# Nanobody loops on an archaeal HTH arsR-type domain

The target is an HTH arsR-type domain-containing protein from Candidatus Woesearchaeota archaeon, and the binder is a nanobody. Residues are numbered sequentially along each chain shown.

Target sequence: MVKKVSIWLTLEPLLYSGPKHLAEISRELKKAHTTVRKQLAMFEKMGLVEKKKKGRQTFYRLKRIPLIIDYLTIIEKERLIRKCKKELVLKEIAQHLHSFHNPILVFGSAVNSIKKARDVDLLVVGKFNRREVEILERKLNLKFHVINVKSLKEINESLKKEITKKHLIIQGSEELIKWMIS

Starting nanobody: QVQLVESGGGLVQAGGSLRLSCTASGRTYRPYAMAWFRQAPGKERDRVSAIGWYVDKTWYHDSVKGRFTISRDNAKNTVYLQMNSLKPEDTAVYYCAARRNYDLDDPDGYDYWGQGTQVTVSS

Modelled complex:
């Protein structure tokens, strides 16, 4: 049951990046070229992916279609679920943070591994109960680094670029995705 | 452990200028905000200015607006306070402080403090 991999995660290398060659997509996904090509062909038929030939090489990218935010939301949620299956501490963090109802994402080194991260970097939009973070820190024996803003417009371009490149959306996907692609 | 080291204090005539620096060192440290506080003898410590590390936002006490400018160099883990048009009333020990979390507008919750640097403004 746990071994089933969502087809939507095939698009993960293309979420916020420009065109990529099949070989790079396959390498990032750790999947055979033939499998990836077949899955990308399905998304091309759906109108989500376009390909462009440069000489002998084929490059793929996500299309900016009217429903792009909805599709990106699916992919981001699949990413979170998959990572929670791999790392149970992340699952506990996500489940606890859902009760906040704020837009929240994880960024920094904790995206790859909570175990190896010294701190768990969080971006939180809007007011929230800071005591709940302190409780979670004690419960999990972790340290959080919380950047809290009233509006995503307050965040400088350097941090926005860093977050867009590497993140895990916990909650508030539509608002956060709109910000990242704007 | 995070260590904050101030420099740039000294004696200066009224109307003069000084530039304070504060460098953070130690383990990988990513503060939410850094600030300058000052304390004159017999008075409480007051926040002078603050700057967000990842947000483009600054704060200034009314008594220093237009005269002091806070800035940062993230590559050097350093925050600066450019103090112009100095007055004898600016005489104090200036402390660098950092807060790990939350927001810029809250004057409380600075987790790390430097040792301080003396600024003396003679008339």
């Amino acid at each position: 049951m746990v071994k089933k991999v969502s087809i939507w995660l095939t698009l993960e290398p293309l979420l916020y990046s420009g065109p990529k060659h099949l070989a790079e997509i396959s390498r990032e996904l750790k999947k055979a070229h033939t499998t990836v090509r077949k899955q990308l062909a399905m998304f091309e038929k759906m109108g989500l992916v376009e390909k462009k030939k440069k000489g002998r090489q084929t490059f793929y990218r996500l299309k900016r279609i009217p429903l792009i935010i909805d599709y990106l939301t699916i992919i981001e949620k699949e990413r979170l679920i998959r990572k929670c299956k791999k790392e149970l501490v992340l699952k506990e963090i996500a489940q606890h943070l859902h009760s906040f109802h704020n837009p929240i994402l994880v960024f920094g080194s904790a995206v790859n591994s909570i175990k190896k991260a010294r701190d768990v970097d969080l971006l939180v939009v809007g007011k929230f109960n800071r005591r709940e973070v302190e409780i979670l820190e004690r419960k999990l024996n972790l340290k959080f680094h919380v950047i809290n803003v009233k509006s995503l417009k307050e965040i400088n371009e350097s941090l926005k670029k860093e977050i867009t490149k590497k993140h895990l959306i916990i909650q508030g996907s539509e608002e956060l995705i709109k910000w990242m692609i704007s | 452990q995070v260590q904050l080291v101030e420099s740039g204090g000294g004696l200066v005539q009224a109307g003069g200028s000084l530039r304070l620096s504060c460098t953070a060192s130690g383990r990988t440290y990513r503060p939410y905000a850094m600030a300058w506080f000052r304390q004159a003898p017999g008075k409480e410590r007051d926040r002078v200015s603050a700057i967000g590390w990842y947000v483009d936002k600054t704060w200034y006490h009314d008594s220093v607006k237009g005269r002091f400018t806070i800035s940062r160099d993230n590559a050097k883990n350093t925050v600066y306070l450019q103090m112009n048009s100095l007055k004898p009333e600016d005489t104090a020990v200036y402390y660098c402080a950092a807060r790990r979390n939350y927001d810029l507008d809250d004057p409380d919750g600075y987790d790390y403090w430097g040792q301080g640097t003396q600024v003396t403004v003679s008339s």

Every structure and every binding outcome described here was computed, not measured in a laboratory.

## CDR3: Arg100 and its neighbors

The first design made one swap, Arg100→Asn, in CDR3, the third of the nanobody's three binding loops. It was a poorer predicted binder than the starting nanobody, which stayed the current lead. Arginine is long and positively charged; asparagine is shorter and neutral. Neither version, however, gave a model that placed the nanobody reliably on the target, so no contact can be said to have been lost, and the contacts cannot explain the result.

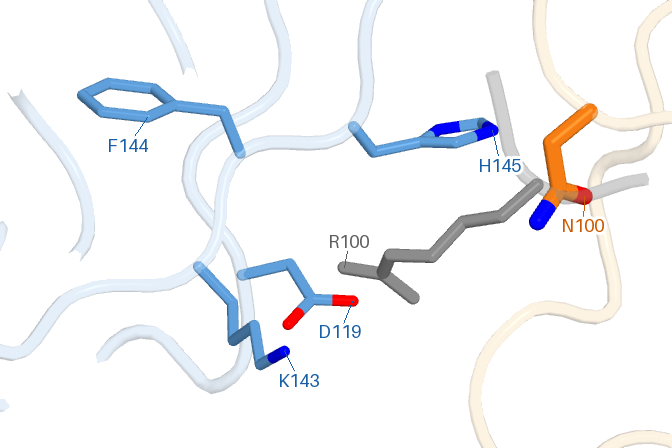
Close-up of the binder's Arg100→Asn swap, with the old side chain in gray, the new one in orange, and the target's Asp119, Lys143, Phe144 and His145 in blue. Here and below, any dashes link polar atoms that lie close in one sampled model; the discussion ignores those that don't recur across predictions.

The next design changed three adjacent CDR3 residues of the starting nanobody: Arg100→Tyr/Asn101→Gly/Tyr102→Arg. It too was predicted to bind more weakly, and the lead did not change. In effect the swaps moved the positive charge from position 100 to position 102 and put a flexible glycine between them. The binder still had no dependable placement, so the model cannot show which of the three did the harm.

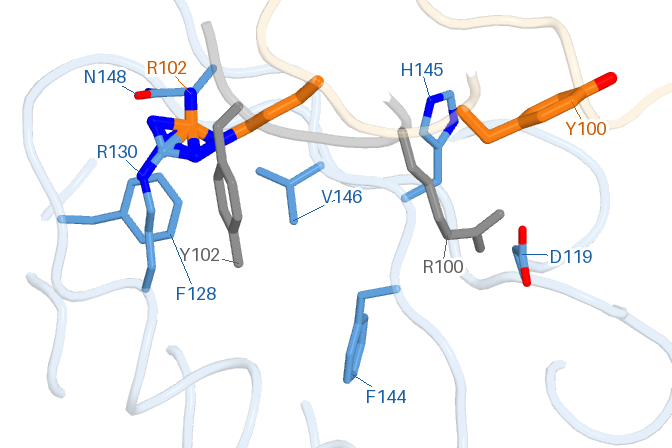
Close-up of the binder's Arg100→Tyr and Tyr102→Arg swaps, with target residues including Asp119, Arg130, His145, Val146 and Asn148.

## CDR2 and CDR3 together: positions 54 and 103

Tyr54→Gly in CDR2, the second binding loop, was paired with Asp103→Tyr in CDR3. The modelled interface improved, and this design became the current lead. It also came with a placement clear enough to read. Gly54 formed a backbone-to-backbone hydrogen bond with the target's Asn156, while Tyr103 lay against the target's Arg130 and Val146. An aromatic ring can cover both a hydrophobic side chain and the flat end of an arginine, which probably suits position 103 better than a small acid. Because the swaps arrived together, the gain cannot be divided between them.

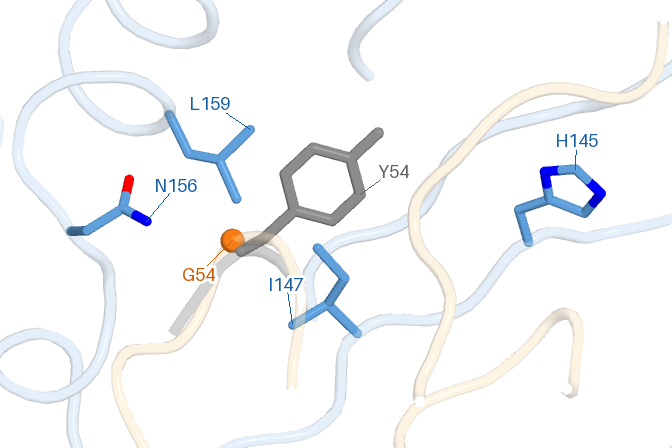
Close-up of the binder's Tyr54→Gly swap, with the target's His145, Ile147, Asn156 and Leu159.

## CDR1: position 30 and the target's acids

In CDR1, the first binding loop, the next design carried Arg30→Lys. It was a better predicted binder and took over as the current lead. Arg30 had formed a salt bridge with the target's Glu162 and a backbone hydrogen bond to His145. Lys30 instead rested on the target's Asp119 and formed a salt bridge with Asp121. Both side chains are positive, so the attraction to acids was kept while the partner changed.

The whole binder also shifted. Its Pro31 took up a backbone hydrogen bond to His145, and its Asn101 paired backbone to backbone with the target's Val146 and touched Ile147. In exchange, binder Arg100 lost its contact with His145, and Tyr102 its backbone bond with Val146. The improvement may owe as much to this resettling as to the lysine itself.

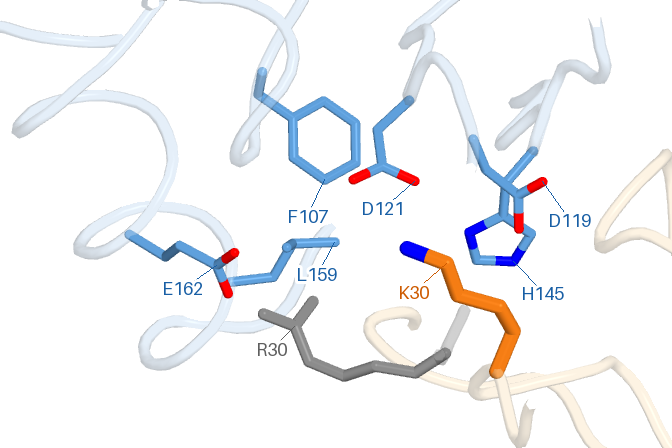
Close-up of the binder's Arg30→Lys swap, with target residues including Asp119, Asp121, His145 and Glu162.

## CDR2: Asp56 beside Glu154 and Asn156

Asp56→Gln was tried next, in CDR2. The design was predicted to bind far more weakly, and the Lys30 design remained the lead. On paper, little was lost at the position itself. Asp56 had paired backbone to backbone with the target's Glu154 and touched Asn156; Gln56 kept both and added a side-chain hydrogen bond to the backbone of Ile155. Elsewhere the binder shifted: Arg100 gained a salt bridge with the target's Asp119, while Lys30 left that same residue and Pro31 lost its bond to His145. The contacts do not account for so large a drop.

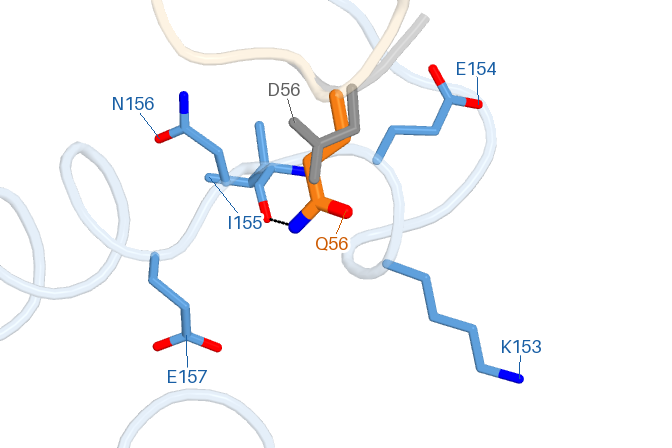
Close-up of the binder's Asp56→Gln swap, with the target's Lys153, Glu154, Ile155, Asn156 and Glu157.

## CDR2 and CDR3 together: positions 53, 101 and 104

Three swaps came at once in the following design: Trp53→Ile in CDR2 and Asn101→Ser/Leu104→Phe in CDR3. The modelled interface improved again, making this the current lead. Trp53 had lain on the target's Ile147 and Leu159, and Ile53 had no lasting contact. Asn101 had paired through its backbone with Val146 and Asn148 of the target; Ser101 used its side chain to reach the backbone of Val146.

The widest change was at position 104. Leu104 had touched nothing steadily, whereas Phe104 spread over the target's Gly126, Lys127, Asn148, Val149 and Lys150 and paired backbone to backbone with Asn148. The binder moved as well, bringing Tyr32 against the target's Phe107 and Ile147 and into a hydrogen bond with Asp121. The larger aromatic surface of Phe104 is a plausible source of the gain, but no single swap was isolated.

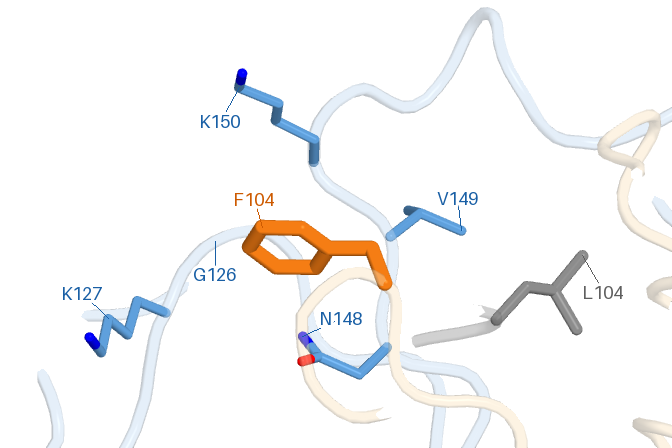
Close-up of the binder's Leu104→Phe swap, the old binder laid onto the new pose, with the target's Gly126, Lys127, Asn148, Val149 and Lys150.

## CDR3: Asp105 near Lys127

Asp105→Glu lengthened an acidic CDR3 side chain without altering its charge. This was a far poorer predicted binder, so the lead stood. Asp105 had made only slight contact with the target's Lys127 and Asn148, yet with Glu105 the model no longer placed the nanobody dependably. Charge alone cannot be the reason, since both residues are acids; the extra length may fit badly here, though such light contacts give little support for any explanation.

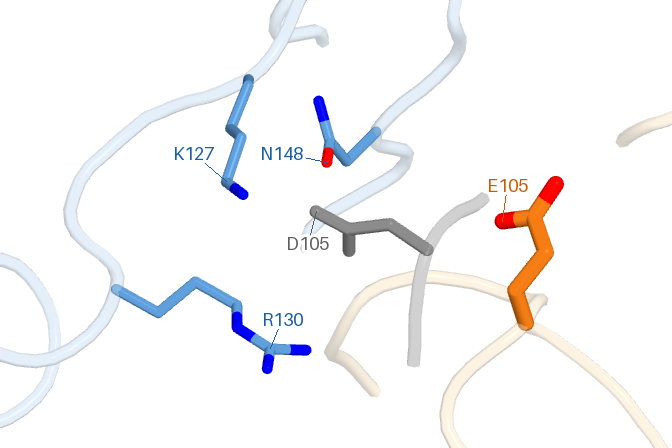
Close-up of the binder's Asp105→Glu swap, the variant laid onto the earlier design's pose, with the target's Lys127, Arg130 and Asn148.

## CDR2: Gly54 against Asn156

The next swap, Gly54→Leu, put a bulky hydrophobic side chain where the current lead had none. The modelled interface deteriorated badly, and the lead was kept. Gly54 had met the target's Asn156 through a backbone-to-backbone hydrogen bond. With Leu54, that bond and the reliable placement both disappeared from the model. The likely reason is bulk: a side chain here may keep the two backbones from coming close.

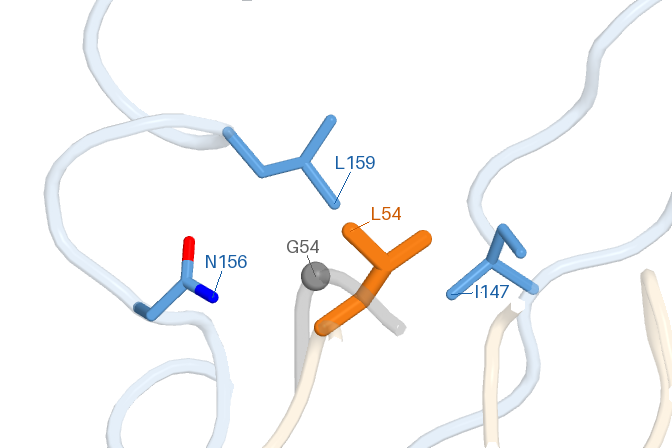
Close-up of the binder's Gly54→Leu swap, with the target's Ile147, Asn156 and Leu159.

## CDR2 and CDR3: positions 56 and 104

Asp56→Tyr in CDR2 was then combined with Phe104→Leu in CDR3. The pair was predicted to bind more weakly than the current lead, which was retained. Tyr56 kept the backbone pairing with the target's Glu154 and added contacts, touching Ile155 and forming a hydrogen bond to the backbone of Glu157. Leu104 still touched Asn148, Val149 and Lys150 but gave up Gly126, Lys127 and the backbone bond with Asn148. The smaller side chain at 104 may well have cost binding, but the pairing leaves the blame unsettled.

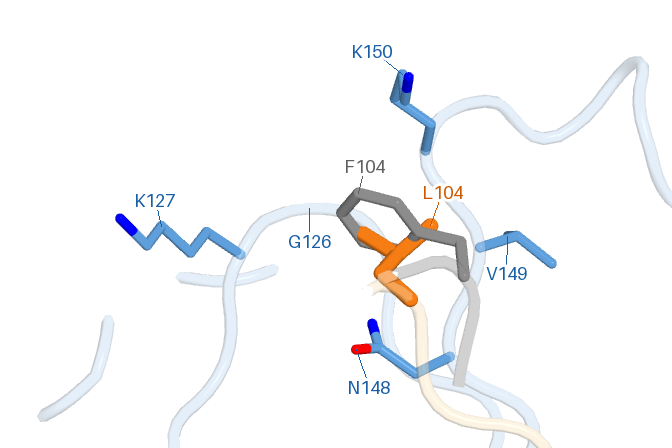
Close-up of the binder's Phe104→Leu swap, with the target's Gly126, Lys127, Asn148, Val149 and Lys150.

Position 56 was next changed alone, by Asp56→Leu. This design was also a poorer predicted binder, and the lead held. Leu56 preserved the backbone pairing with the target's Glu154 and the contact with Asn156, and even lay against Glu154. A greasy side chain beside an acid and an asparagine is a poor match in polarity, which may be part of the answer, although the contacts themselves show no loss.

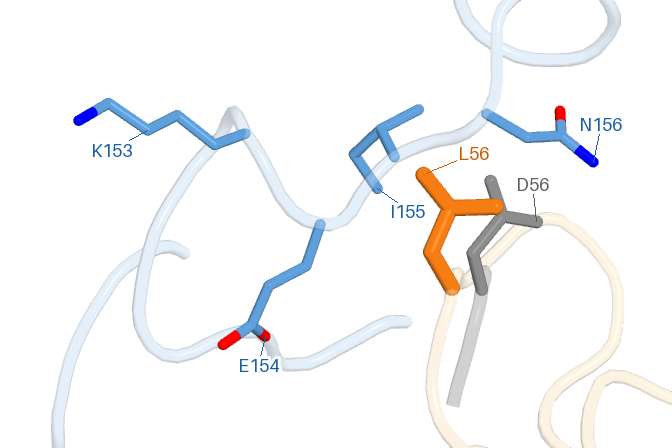
Close-up of the binder's Asp56→Leu swap, with the target's Lys153, Glu154, Ile155 and Asn156.

## CDR3: Arg100 and Tyr103

Arg100→Glu/Tyr103→Asp placed two acids in CDR3. The design was predicted to bind far more weakly, leaving the lead in place. Arg100 had rested on the target's His145, and Tyr103 had covered Phe128, Arg130, Val146 and Asn148. Once both were replaced, the model offered no trustworthy placement. Losing the broad aromatic surface of Tyr103 is a likely contributor, but the reversed charge at position 100 could matter too.

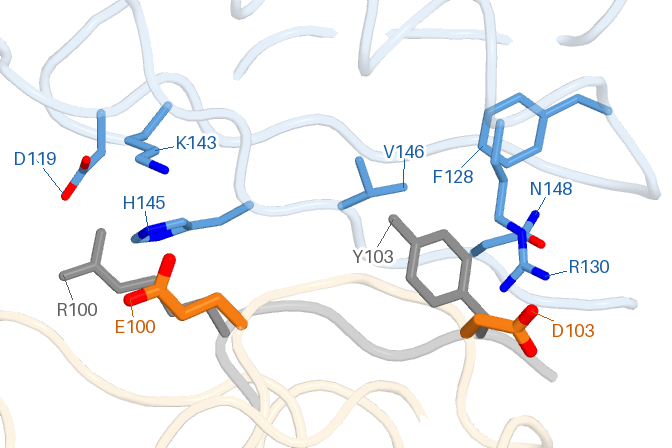
Close-up of the binder's Arg100→Glu and Tyr103→Asp swaps, the variant laid onto the earlier design's pose, with target residues including Asp119, Phe128, Arg130, His145 and Val146.

## CDR2 and CDR3: Val55 and Arg100

The following design joined Val55→Asn in CDR2 to Arg100→His in CDR3. Its modelled interface was much worse than that of the current lead, which carried on unchanged. Val55 had sat against the target's Val149 and Glu154, and Arg100 against His145. Neither contact could be read in the new model, which had no settled placement. Asparagine is polar where valine met a hydrophobic neighbor, but this design alone cannot separate that effect from the loss of the arginine.

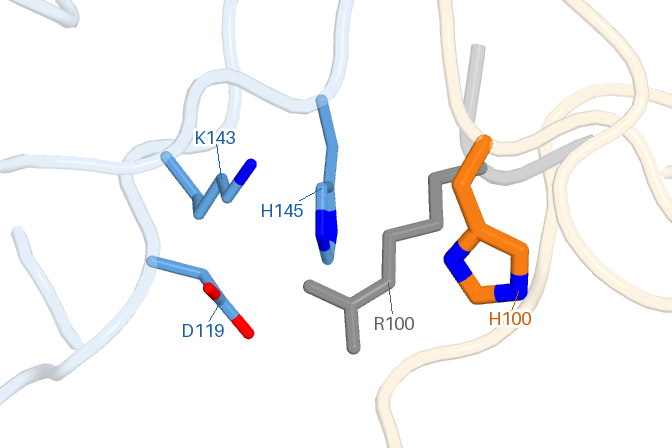
Close-up of the binder's Arg100→His swap, the variant laid onto the earlier design's pose, with the target's Asp119, Lys143 and His145.

## CDR1 and CDR2: Tyr32 and its surroundings

Tyr32→Asn in CDR1 was combined with Asp56→Thr/Lys57→Tyr in CDR2. The predicted binding was about the same, so the lead was not replaced. Tyr32 had touched the target's Phe107, His145 and Ile147 and formed a hydrogen bond with Asp121; Asn32 kept only Ile147 and gained a side-chain bond to the backbone of Val146. Thr56 held the backbone pairing with Glu154 and added a side-chain bond to that residue's backbone. Lys57 had made a salt bridge with Glu154, while Tyr57 found no steady partner. Gains and losses may have canceled out.

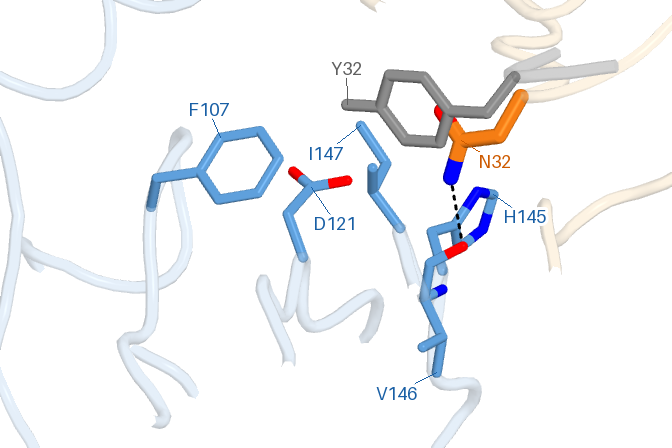
Close-up of the binder's Tyr32→Asn swap, with the target's Phe107, Asp121, His145, Val146 and Ile147.

Tyr32→Trp was tested by itself next. Again the prediction hardly moved, and the lead stayed. Trp32 kept every contact of Tyr32, including the hydrogen bond with the target's Asp121, and reached Leu159 as well. Meanwhile binder Lys57 lost its salt bridge with Glu154, which may have offset the added aromatic surface.

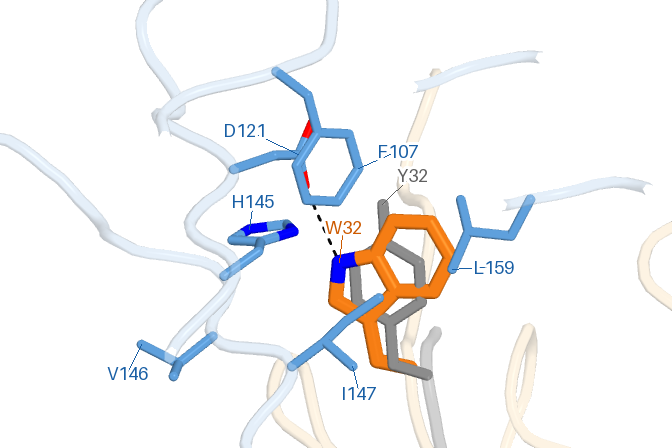
Close-up of the binder's Tyr32→Trp swap, with target residues including Phe107, Asp121, His145, Ile147 and Leu159.

## CDR3: Asp106 near Arg130

Asp106→Trp replaced an acid with a large aromatic residue in CDR3. This was a better predicted binder and became the current lead. Asp106 had formed a salt bridge with the target's Arg130, whereas Trp106 made no steady contact of its own. Its neighbors changed instead: Asp105 took over the salt bridge with Arg130, Pro107 settled on the same arginine, and Tyr102 touched Val149. The benefit therefore looks indirect, with the charge pairing preserved by the adjacent acid.

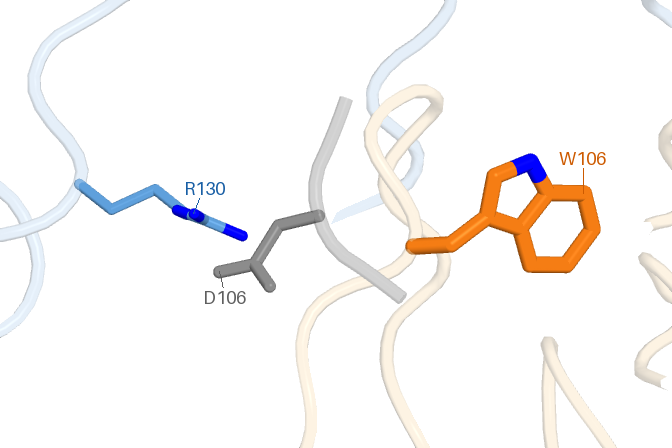
Close-up of the binder's Asp106→Trp swap, with the target's Arg130.

## CDR2: Val55 against Val149

Val55→Ser changed this CDR2 position on its own. The design was predicted to bind far more weakly, and the Trp106 design remained the lead. Val55 had lain against the target's Val149 and Glu154; with Ser55 the model lost its dependable placement altogether. Serine is smaller and more polar, so it probably cannot replace valine's hydrophobic contact with Val149.

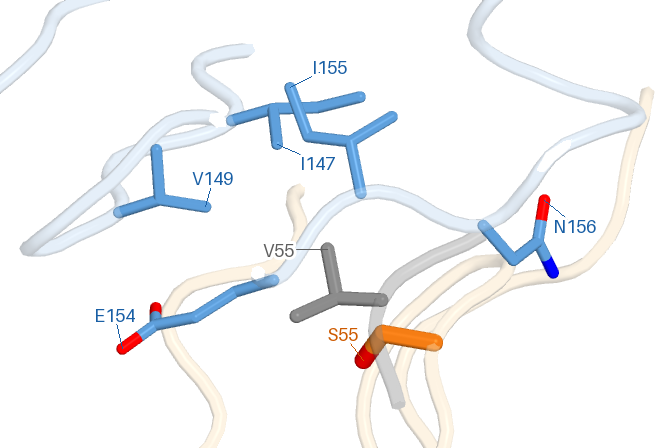
Close-up of the binder's Val55→Ser swap, the variant laid onto the earlier design's pose, with target residues including Val149, Glu154 and Asn156.

## The whole interface

The best design overall is the Trp106 design, a far better predicted binder than the starting nanobody, with a confidently modelled interface. It carries Arg30→Lys/Trp53→Ile/Tyr54→Gly/Asn101→Ser/Asp103→Tyr/Leu104→Phe/Asp106→Trp.

Best design: QVQLVESGGGLVQAGGSLRLSCTASGRTYKPYAMAWFRQAPGKERDRVSAIGIGVDKTWYHDSVKGRFTISRDNAKNTVYLQMNSLKPEDTAVYYCAARRSYYFDWPDGYDYWGQGTQVTVSS

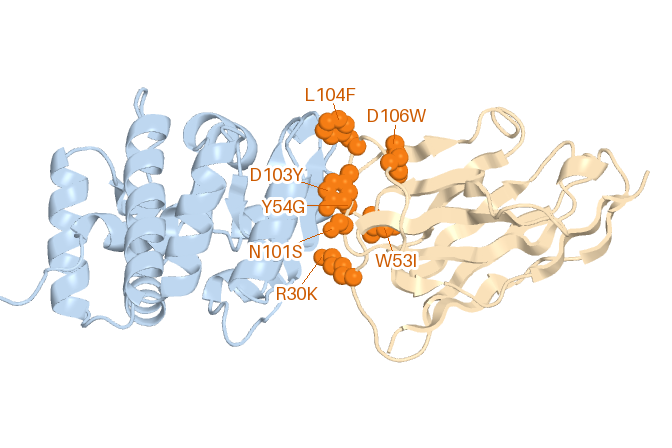
The whole final complex, with the target in pale blue, the binder in pale orange, and the side chains that differ from the start as orange spheres.

## What this target wants from a binder

The predictions favor a CDR3 that runs along the target's His145 to Val149 strand. Binder Tyr103 and Phe104 supply aromatic surface, over Phe128, Arg130 and Val146 and over Gly126 to Lys150 respectively. Smaller replacements at both positions did worse, though always alongside another swap. Arg100 is best left as arginine, near Asp119 and His145: every replacement did worse, but the only one made alone had no reliable model. An acid facing Arg130 also appears useful. Asp105 fills that role once Trp106 is present, and lengthening it to glutamate was strongly disfavored in the earlier lead.

In CDR2, position 54 favors glycine, close to Asn156, and position 55 favors a compact hydrophobic residue against Val149. Bulk at the former and polarity at the latter are best avoided. Asp56 is the safest choice beside Glu154, since glutamine and leucine each did worse alone, for reasons the contacts leave unclear; threonine was tolerated in combination.

CDR1 favors a lysine at position 30, near the target's acids, while position 32 is forgiving: tryptophan alone, or asparagine in combination, made little difference.